The target is a protein from Gammaproteobacteria that contains an archaeal/bacterial peptidase C-terminal domain, and the sequence used here may be just one domain of it.

Target sequence: MPIPYYKAAALATRCMQTLVISTVLASIAANSAIAKNSDTPLHFSKSAISSVITGKLNPNDNERWYRFDATSGQYAVINITLLAGTSETANVGVLHMPNGTQDGGKGGIVYQGCLPATGTYRLRIARNFMATEGKIAGYKVEVMILPTYASQLLCN

The site is a set of strands bearing both hydrophobic and polar side chains, together with nearby loops and a helix. A 67-residue minibinder meets it mainly through its own second and third helices.

Starting binder sequence: SEVEIIIRKLERLREESKGNKDLVKFIEKIIELVREDAKNGNPSSIKIAEELIEEIAEAMAENEEKQ

Backbone model:
Amino acid sequence: MPIPYYKAAALATRCMQTLVISTVLASIAANSAIAKNSDTPLHFSKSAISSVITGKLNPNDNERWYRFDATSGQYAVINITLLAGTSETANVGVLHMPNGTQDGGKGGIVYQGCLPATGTYRLRIARNFMATEGKIAGYKVEVMILPTYASQLLCN
Amino acid sequence: SEVEIIIRKLERLREESKGNKDLVKFIEKIIELVREDAKNGNPSSIKIAEELIEEIAEAMAENEEKQ
């Protein structure tokens, strides 16, 4: 008796989960494949609070996208500097928040402060068209994110 | 110099933050960036350091007020 109804309930749950997972994965994969094909995930080593990204934008490349997950109330610094060996810098940075807002600008400092939302952040690194037209624009990006518990002093 | 003053302030904050090992690592990374930028004549990390110093000082003052 417990086995028949339990297996029937588990089977129905698995079928519903499979259909929901398949539908969600198909929808997320389609949207994620379009957006995430251009988004490089950031990796932090287990004990590190920072990740360093380097790259070059060829003359026909205007921007590059990165993504990372974070929690509301984490203290973060995101900064762009010159990549050694390049004459021009892709120094336009925009941080897209999970809540739909964005922050950033020219001059290297993309974000400094407490992150406002939990979820996936998208970081766009772009060339300054007027300064870098026709040239390779390089970048070195430091992404520093304190864990939530370590951010409490600054973000409580 | 401005760089030396900023580094001394960061070193003091590092000591005051010794119970928070990840904040200590964060401060140490900022010190490293300030020293590197000083060698290259780049001022961007000084701005980051100044803001961090101000934010920590404000947070510490708020904690003292609550006590």

Nothing here comes from experiment: the structures and the effects on binding are all computed predictions. Each mutant is made from the best design so far, and its mutations are carried forward only if it improves on that design.

The first mutant changes D to I at position 22, in the binder's second helix, where the aspartate rests on target P147 and hydrogen-bonds to Y149. With this mutation, binding is expected to decrease sharply relative to the starting design. The isoleucine touches target P147, Y149 and A150, but its side chain cannot form a hydrogen bond, and the added nonpolar contact apparently does not compensate.

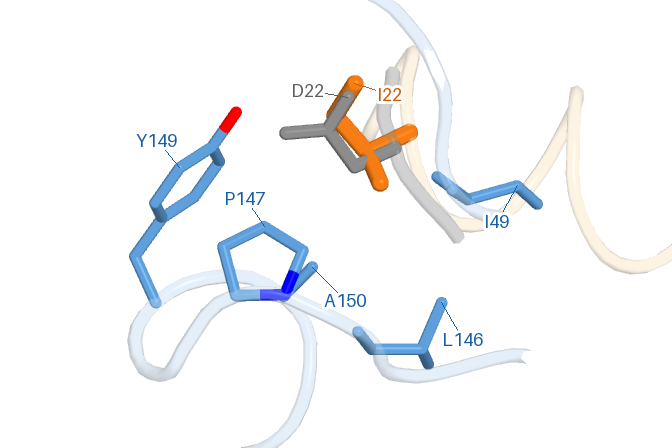
D to I at position 22, with the old side chain in gray, the new one in orange and target residues, including P147, Y149 and A150, in blue. The close-ups each come from a single predicted structure, whose polar contacts are dashed; some don't hold up in repeat predictions, and the text doesn't count them.

Next come S to T at position 44, E to T at position 51 and A to F at position 59, all in the third helix. The serine grazes target N79, T81 and I109, the glutamate lies against Q112, and the alanine meets L153. Together the mutations make predicted binding weaker. The new residues touch target I109, Q112 and L153 respectively, while binder K47 leaves I109. Such similar contacts offer no clear explanation.

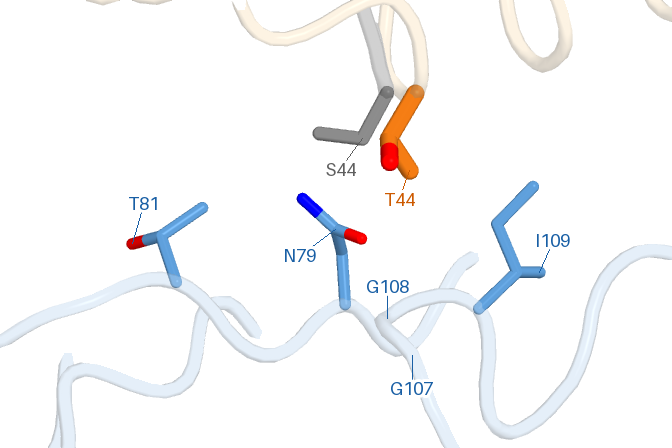
S to T at position 44, beside target N79, T81 and I109.

Another mutant combines K to L at position 25, F to Y at position 26 and E to P at position 55. The lysine hydrogen-bonds to the backbone of target S47, the phenylalanine nestles among target I49, Y75, V77, M144 and L146, and the glutamate hydrogen-bonds to Y75. Against the best design so far, this mutant loses heavily on predicted affinity. No reliable bound arrangement emerges. Proline may disrupt the third helix, though its effect cannot be separated from the others.

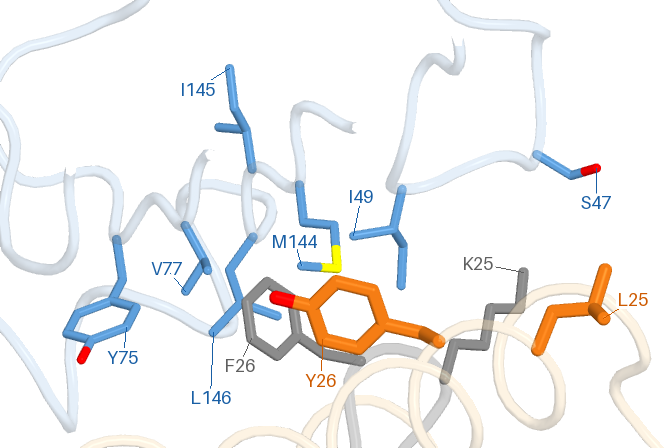
F to Y at position 26 and K to L at position 25, near target S47, I49, Y75 and M144.

I to T at position 48 alters a third-helix residue that contacts target V77, N79, I109 and Q112. The resulting complex is predicted to be much looser than with the best design so far. Threonine keeps only Q112 as a partner, suggesting that a smaller, more polar side chain covers this patch poorly.

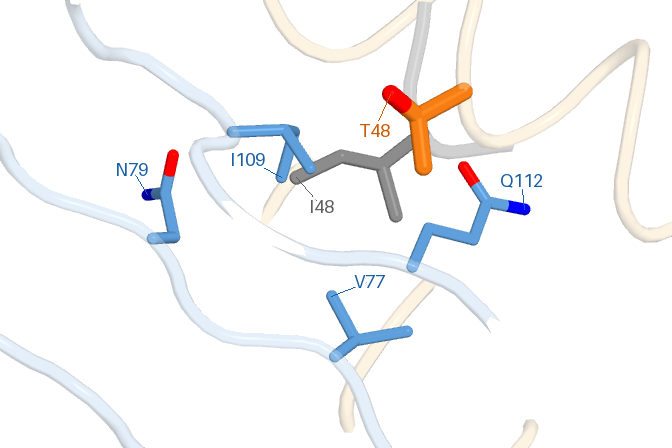
I to T at position 48, with target V77, N79, I109 and Q112.

Now consider D to L at position 22, S to R at position 44 and A to K at position 59. The original residues respectively hydrogen-bond to target Y149, brush the surface around I109 and touch L153. The prediction flags this mutant as probably far looser than the best design so far. It cannot be placed on the target with confidence. Losing the aspartate's hydrogen bond may contribute, as may adding long, positively charged side chains near hydrophobic ones.

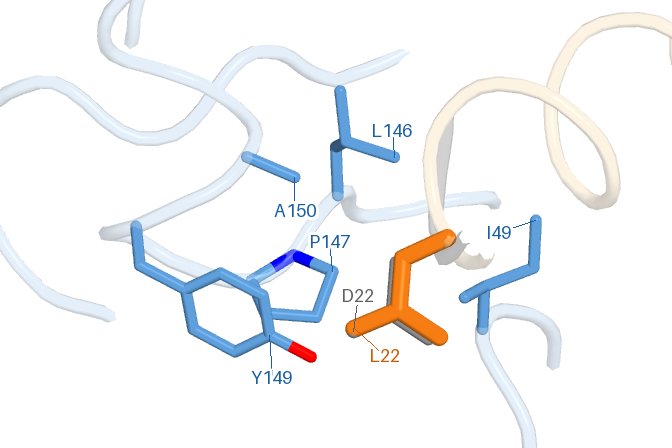
D to L at position 22, near target P147, Y149 and A150.

I to L at position 56 reshapes a third-helix side chain that leans on target L154. Given this mutation, the binder is expected to bind the target better. Leucine keeps that contact, while binder M60 now meets target L153 and binder D22 settles against Y149. Leucine branches farther from the backbone and generally suits helices better, which may help the surfaces fit. The mutation is carried forward.

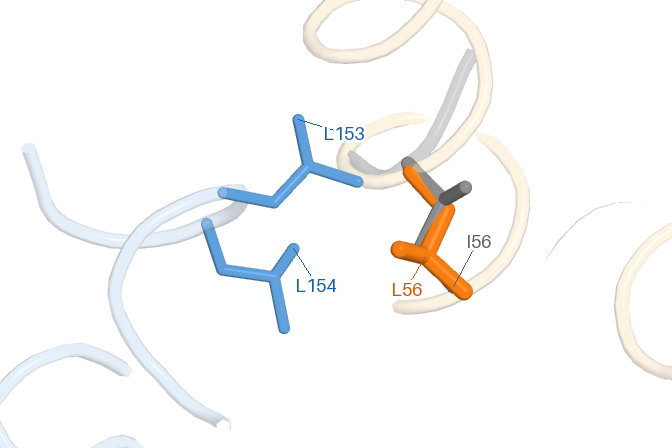
I to L at position 56, beside target L153 and L154.

On this background come F to L at position 26, S to Q at position 44 and E to I at position 55. The phenylalanine fills the patch around target Y75 and M144, the serine now hydrogen-bonds to N79, and the glutamate bonds to Y75. Once these are replaced, binding is expected to fall steeply relative to the best design so far. The binder sits differently: L26 touches target Y75 and L154, Q44 reaches target Y149, and I55 lies on target N79, E142 and M144. Removing the aromatic ring may have cost it an anchor, although any of the mutations could contribute.

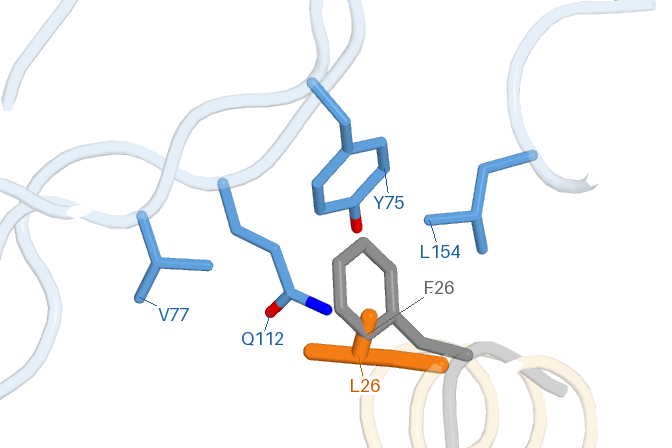
F to L at position 26, with the old binder laid onto the new pose near target Y75, V77, Q112 and L154.

The next mutant carries D to L at position 22, K to D at position 25 and L to A at position 52. The first two original residues hydrogen-bond to target Y149 and the S47 backbone, and the third rests on Y75. These mutations make computed binding much weaker. With no trustworthy model of the complex, one can only suspect that lost polar contacts and reduced hydrophobic bulk add up.

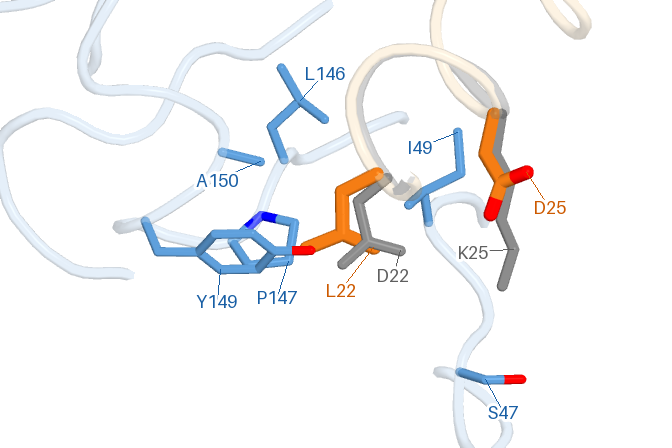
D to L at position 22 and K to D at position 25, with the mutant laid onto the earlier design's pose near target S47, I49 and Y149.

I to R at position 48 puts a charge where isoleucine meets target V77, N79, I109 and Q112. Against the best design so far, it loses by a wide margin on predicted affinity. Arginine stays on I109 and Q112 and even hydrogen-bonds to the I109 backbone, but it leaves V77 and N79, and binder N20 and S44 lose their hydrogen bonds to the target. As with threonine, a polar side chain seems ill suited here.

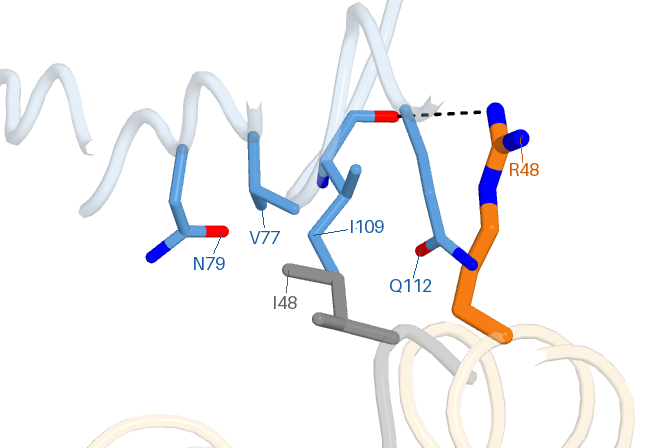
I to R at position 48, among target V77, N79, I109 and Q112.

D to I at position 22 is then tried in the binder carrying L56, where the aspartate touches target I49, P147 and Y149 and hydrogen-bonds to the tyrosine. The modelled complex is likely looser than with the best design so far. Isoleucine again contacts P147, Y149 and A150 without that bond, supporting the idea that the polar interaction matters.

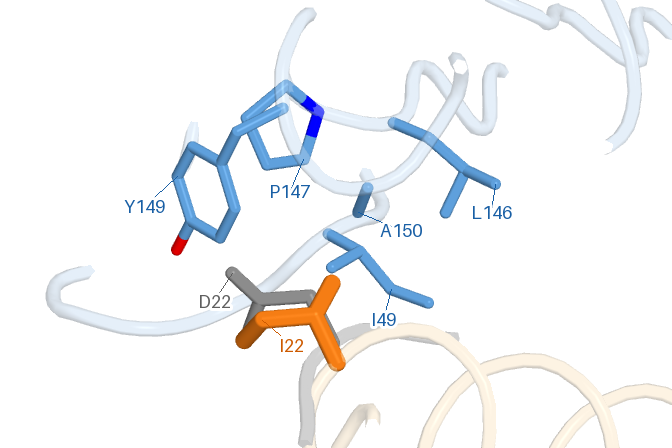
D to I at position 22, with target I49, P147, Y149 and A150.

Another mutant exchanges isomers: L to I at position 23, I to L at position 48 and L to I at position 52. Binder L23 skims target L146, A150 and L154, binder I48 covers the patch around I109, and binder L52 lies on Y75. This combination is predicted to be looser than the best design so far. Position 23 gains contact with target A150 and L153, but position 48 leaves N79, position 52 only grazes Y75, and binder N20 parts from A150. Shape evidently can matter even when hydrophobicity hardly changes.

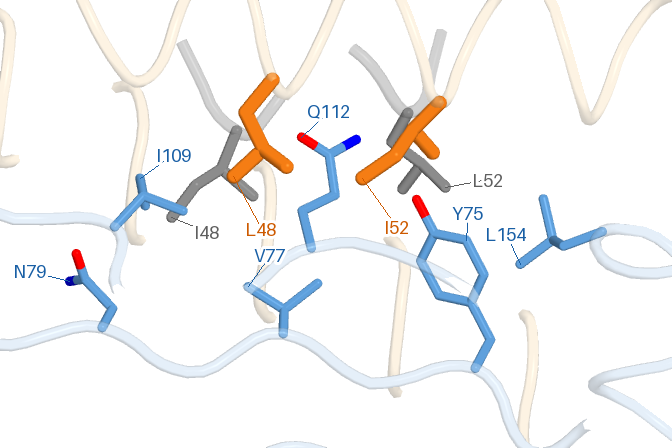
I to L at position 48 and L to I at position 52, near target Y75, V77, I109 and Q112.

D to L at position 22 is next joined by A to V at position 59 and N to A at position 63. The aspartate bonds to target Y149, while the other two residues touch L153. Given these mutations, the binder is expected to bind far worse. Its placement is too uncertain to read contacts from, though the result agrees with the other replacements of D22.

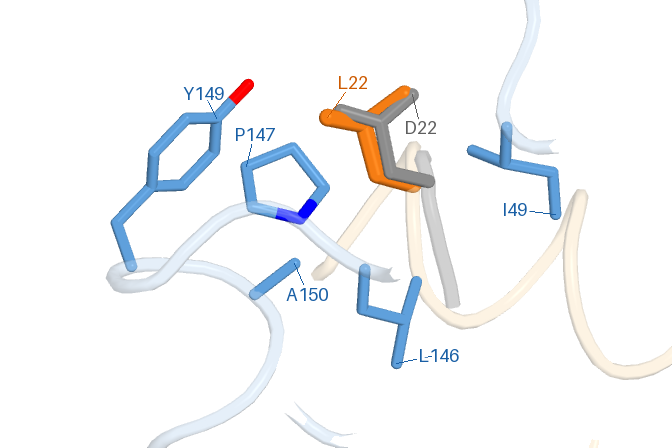
D to L at position 22, beside target L146, P147 and Y149.

The following mutant has N to D at position 20, I to L at position 30 and A to I at position 49. The asparagine, in a loop, hydrogen-bonds to the backbone of target A150, the isoleucine touches M144, and the alanine has no consistent target contact. With these mutations, binding is expected to increase relative to the best design so far. Binder D20 hydrogen-bonds to target Y149, and binder I49 reaches target I109. Binder L30 only skims M144, but binder L33 now lies against target N79, I109 and M144. The new polar partner and the added hydrophobic cover may both help, though no mutation can be credited alone. All three are carried forward.

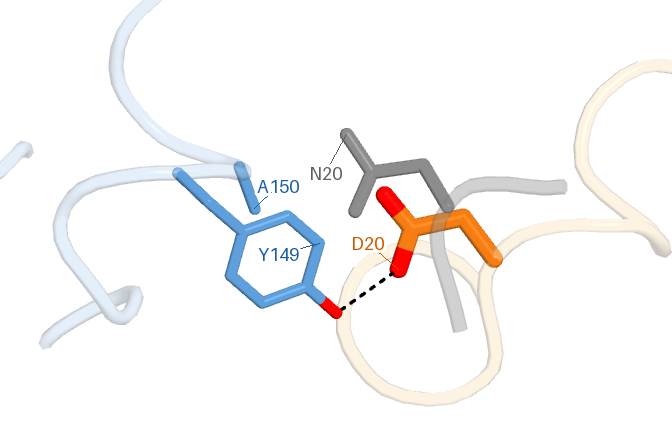
N to D at position 20, beside target Y149 and A150.

From there, a mutant makes D to Y at position 20, E to H at position 36 and I to V at position 48. The aspartate bonds to target Y149, the glutamate forms a salt bridge with K140, and the isoleucine touches I109 and Q112. The mutations make predicted binding weaker. Valine keeps its partners, but tyrosine touches Y149 without a hydrogen bond, and histidine meets target T81 instead of K140. The lost polar pairings are a plausible cause.

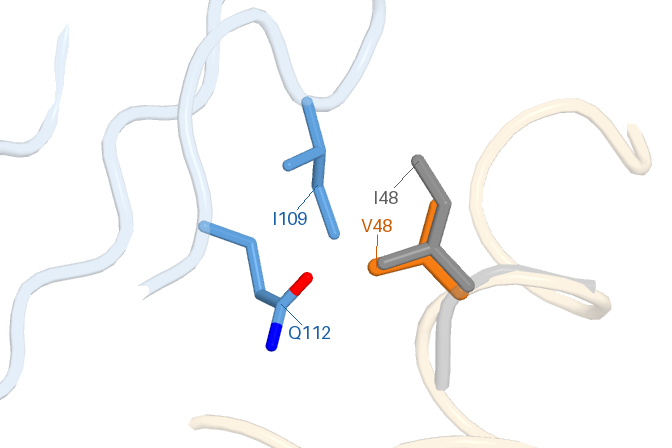
I to V at position 48, with target I109 and Q112.

K to R at position 29 changes a second-helix residue that forms a salt bridge with target E142 and lies along M144. Against the best design so far, this mutant roughly ties on predicted affinity. Arginine preserves both interactions, so either long, positive side chain seems to serve. The lysine stays.

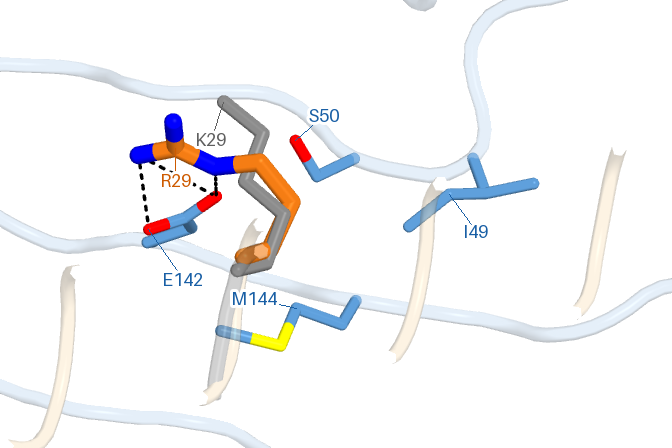
K to R at position 29, beside target E142 and M144.

K to R at position 29 is also combined with E to Q at position 36 and L to Y at position 56. The original residues meet target E142, K140 and L154 respectively. This complex is predicted to be looser than with the best design so far. Arginine keeps its salt bridge, glutamine has no lasting target contact, and tyrosine touches L153 and L154. Since arginine alone makes little difference, the lost charge pair or the bulkier ring is the likelier cause.

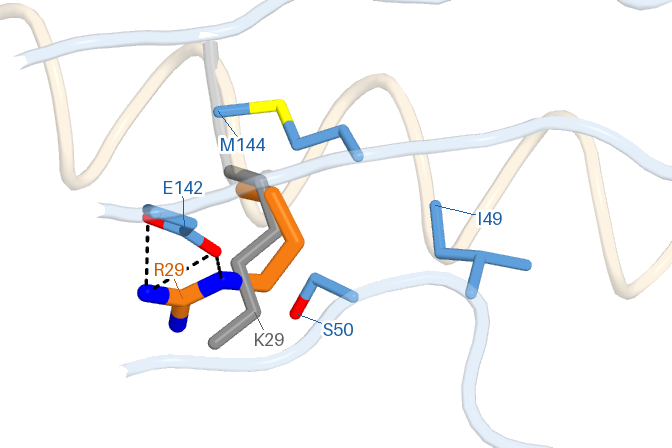
K to R at position 29, with target I49, S50, E142 and M144.

E to F at position 36 puts an aromatic ring in place of the second-helix glutamate that pairs with target K140. The prediction marks it as probably looser than the best design so far. Phenylalanine rests on target T81 and L82, but the salt bridge is gone, as are the hydrogen bonds from binder D37 and N40 to target N79 and T81. Nonpolar contact appears to be a poor substitute for this polar network.

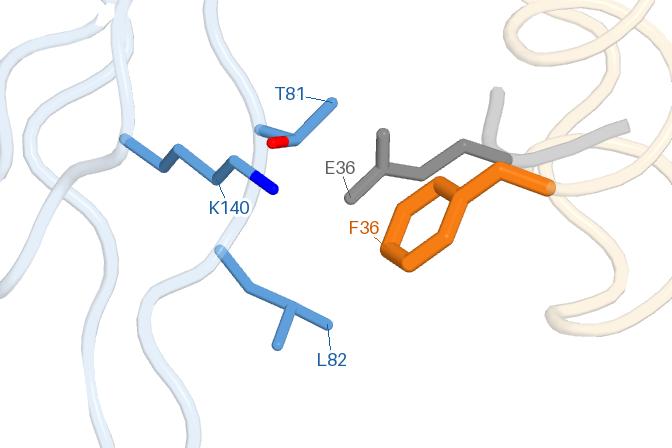
E to F at position 36, near target T81, L82 and K140.

The best design overall carries N to D at position 20, I to L at position 30, A to I at position 49 and I to L at position 56. It is predicted to bind better than the starting design, and its interface is modelled with confidence.

Final binder sequence: SEVEIIIRKLERLREESKGDKDLVKFIEKLIELVREDAKNGNPSSIKIIEELIEELAEAMAENEEKQ

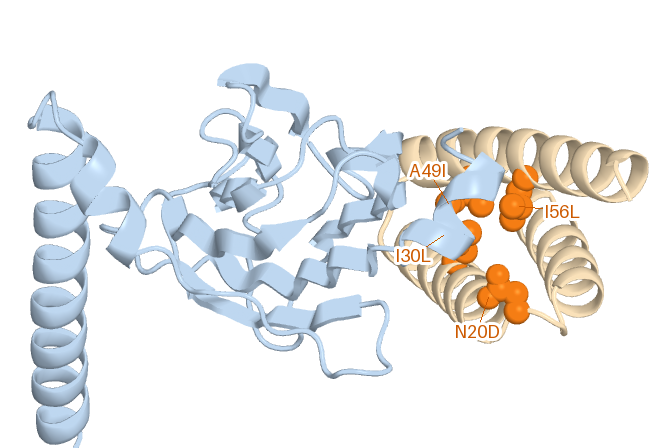
The whole final complex, with the target in pale blue, the binder in pale orange and the side chains that differ from the start as orange spheres.

For this target, the predictions favor closely fitted hydrophobic side chains supported by specific polar pairs. Binder F26 covers the patch around target Y75 and M144, binder L33, I48 and I49 gather around target I109, and binder L52, L56, A59 and M60 meet target L153 and L154. Single mutations support isoleucine at position 48 and leucine at position 56, whereas the evidence for binder D20, F26, L30, I49 and L52 comes from combinations.

Among the polar contacts, the predictions favor aspartates at binder positions 20 and 22 for target Y149, lysine or arginine at 29 for target E142, and glutamate at 36 for target K140. They argue against trading the acids at 22 or 36 for hydrophobic residues, against a polar or charged side chain at 48 and, less directly, against removing the ring at 26 or placing proline within the third helix.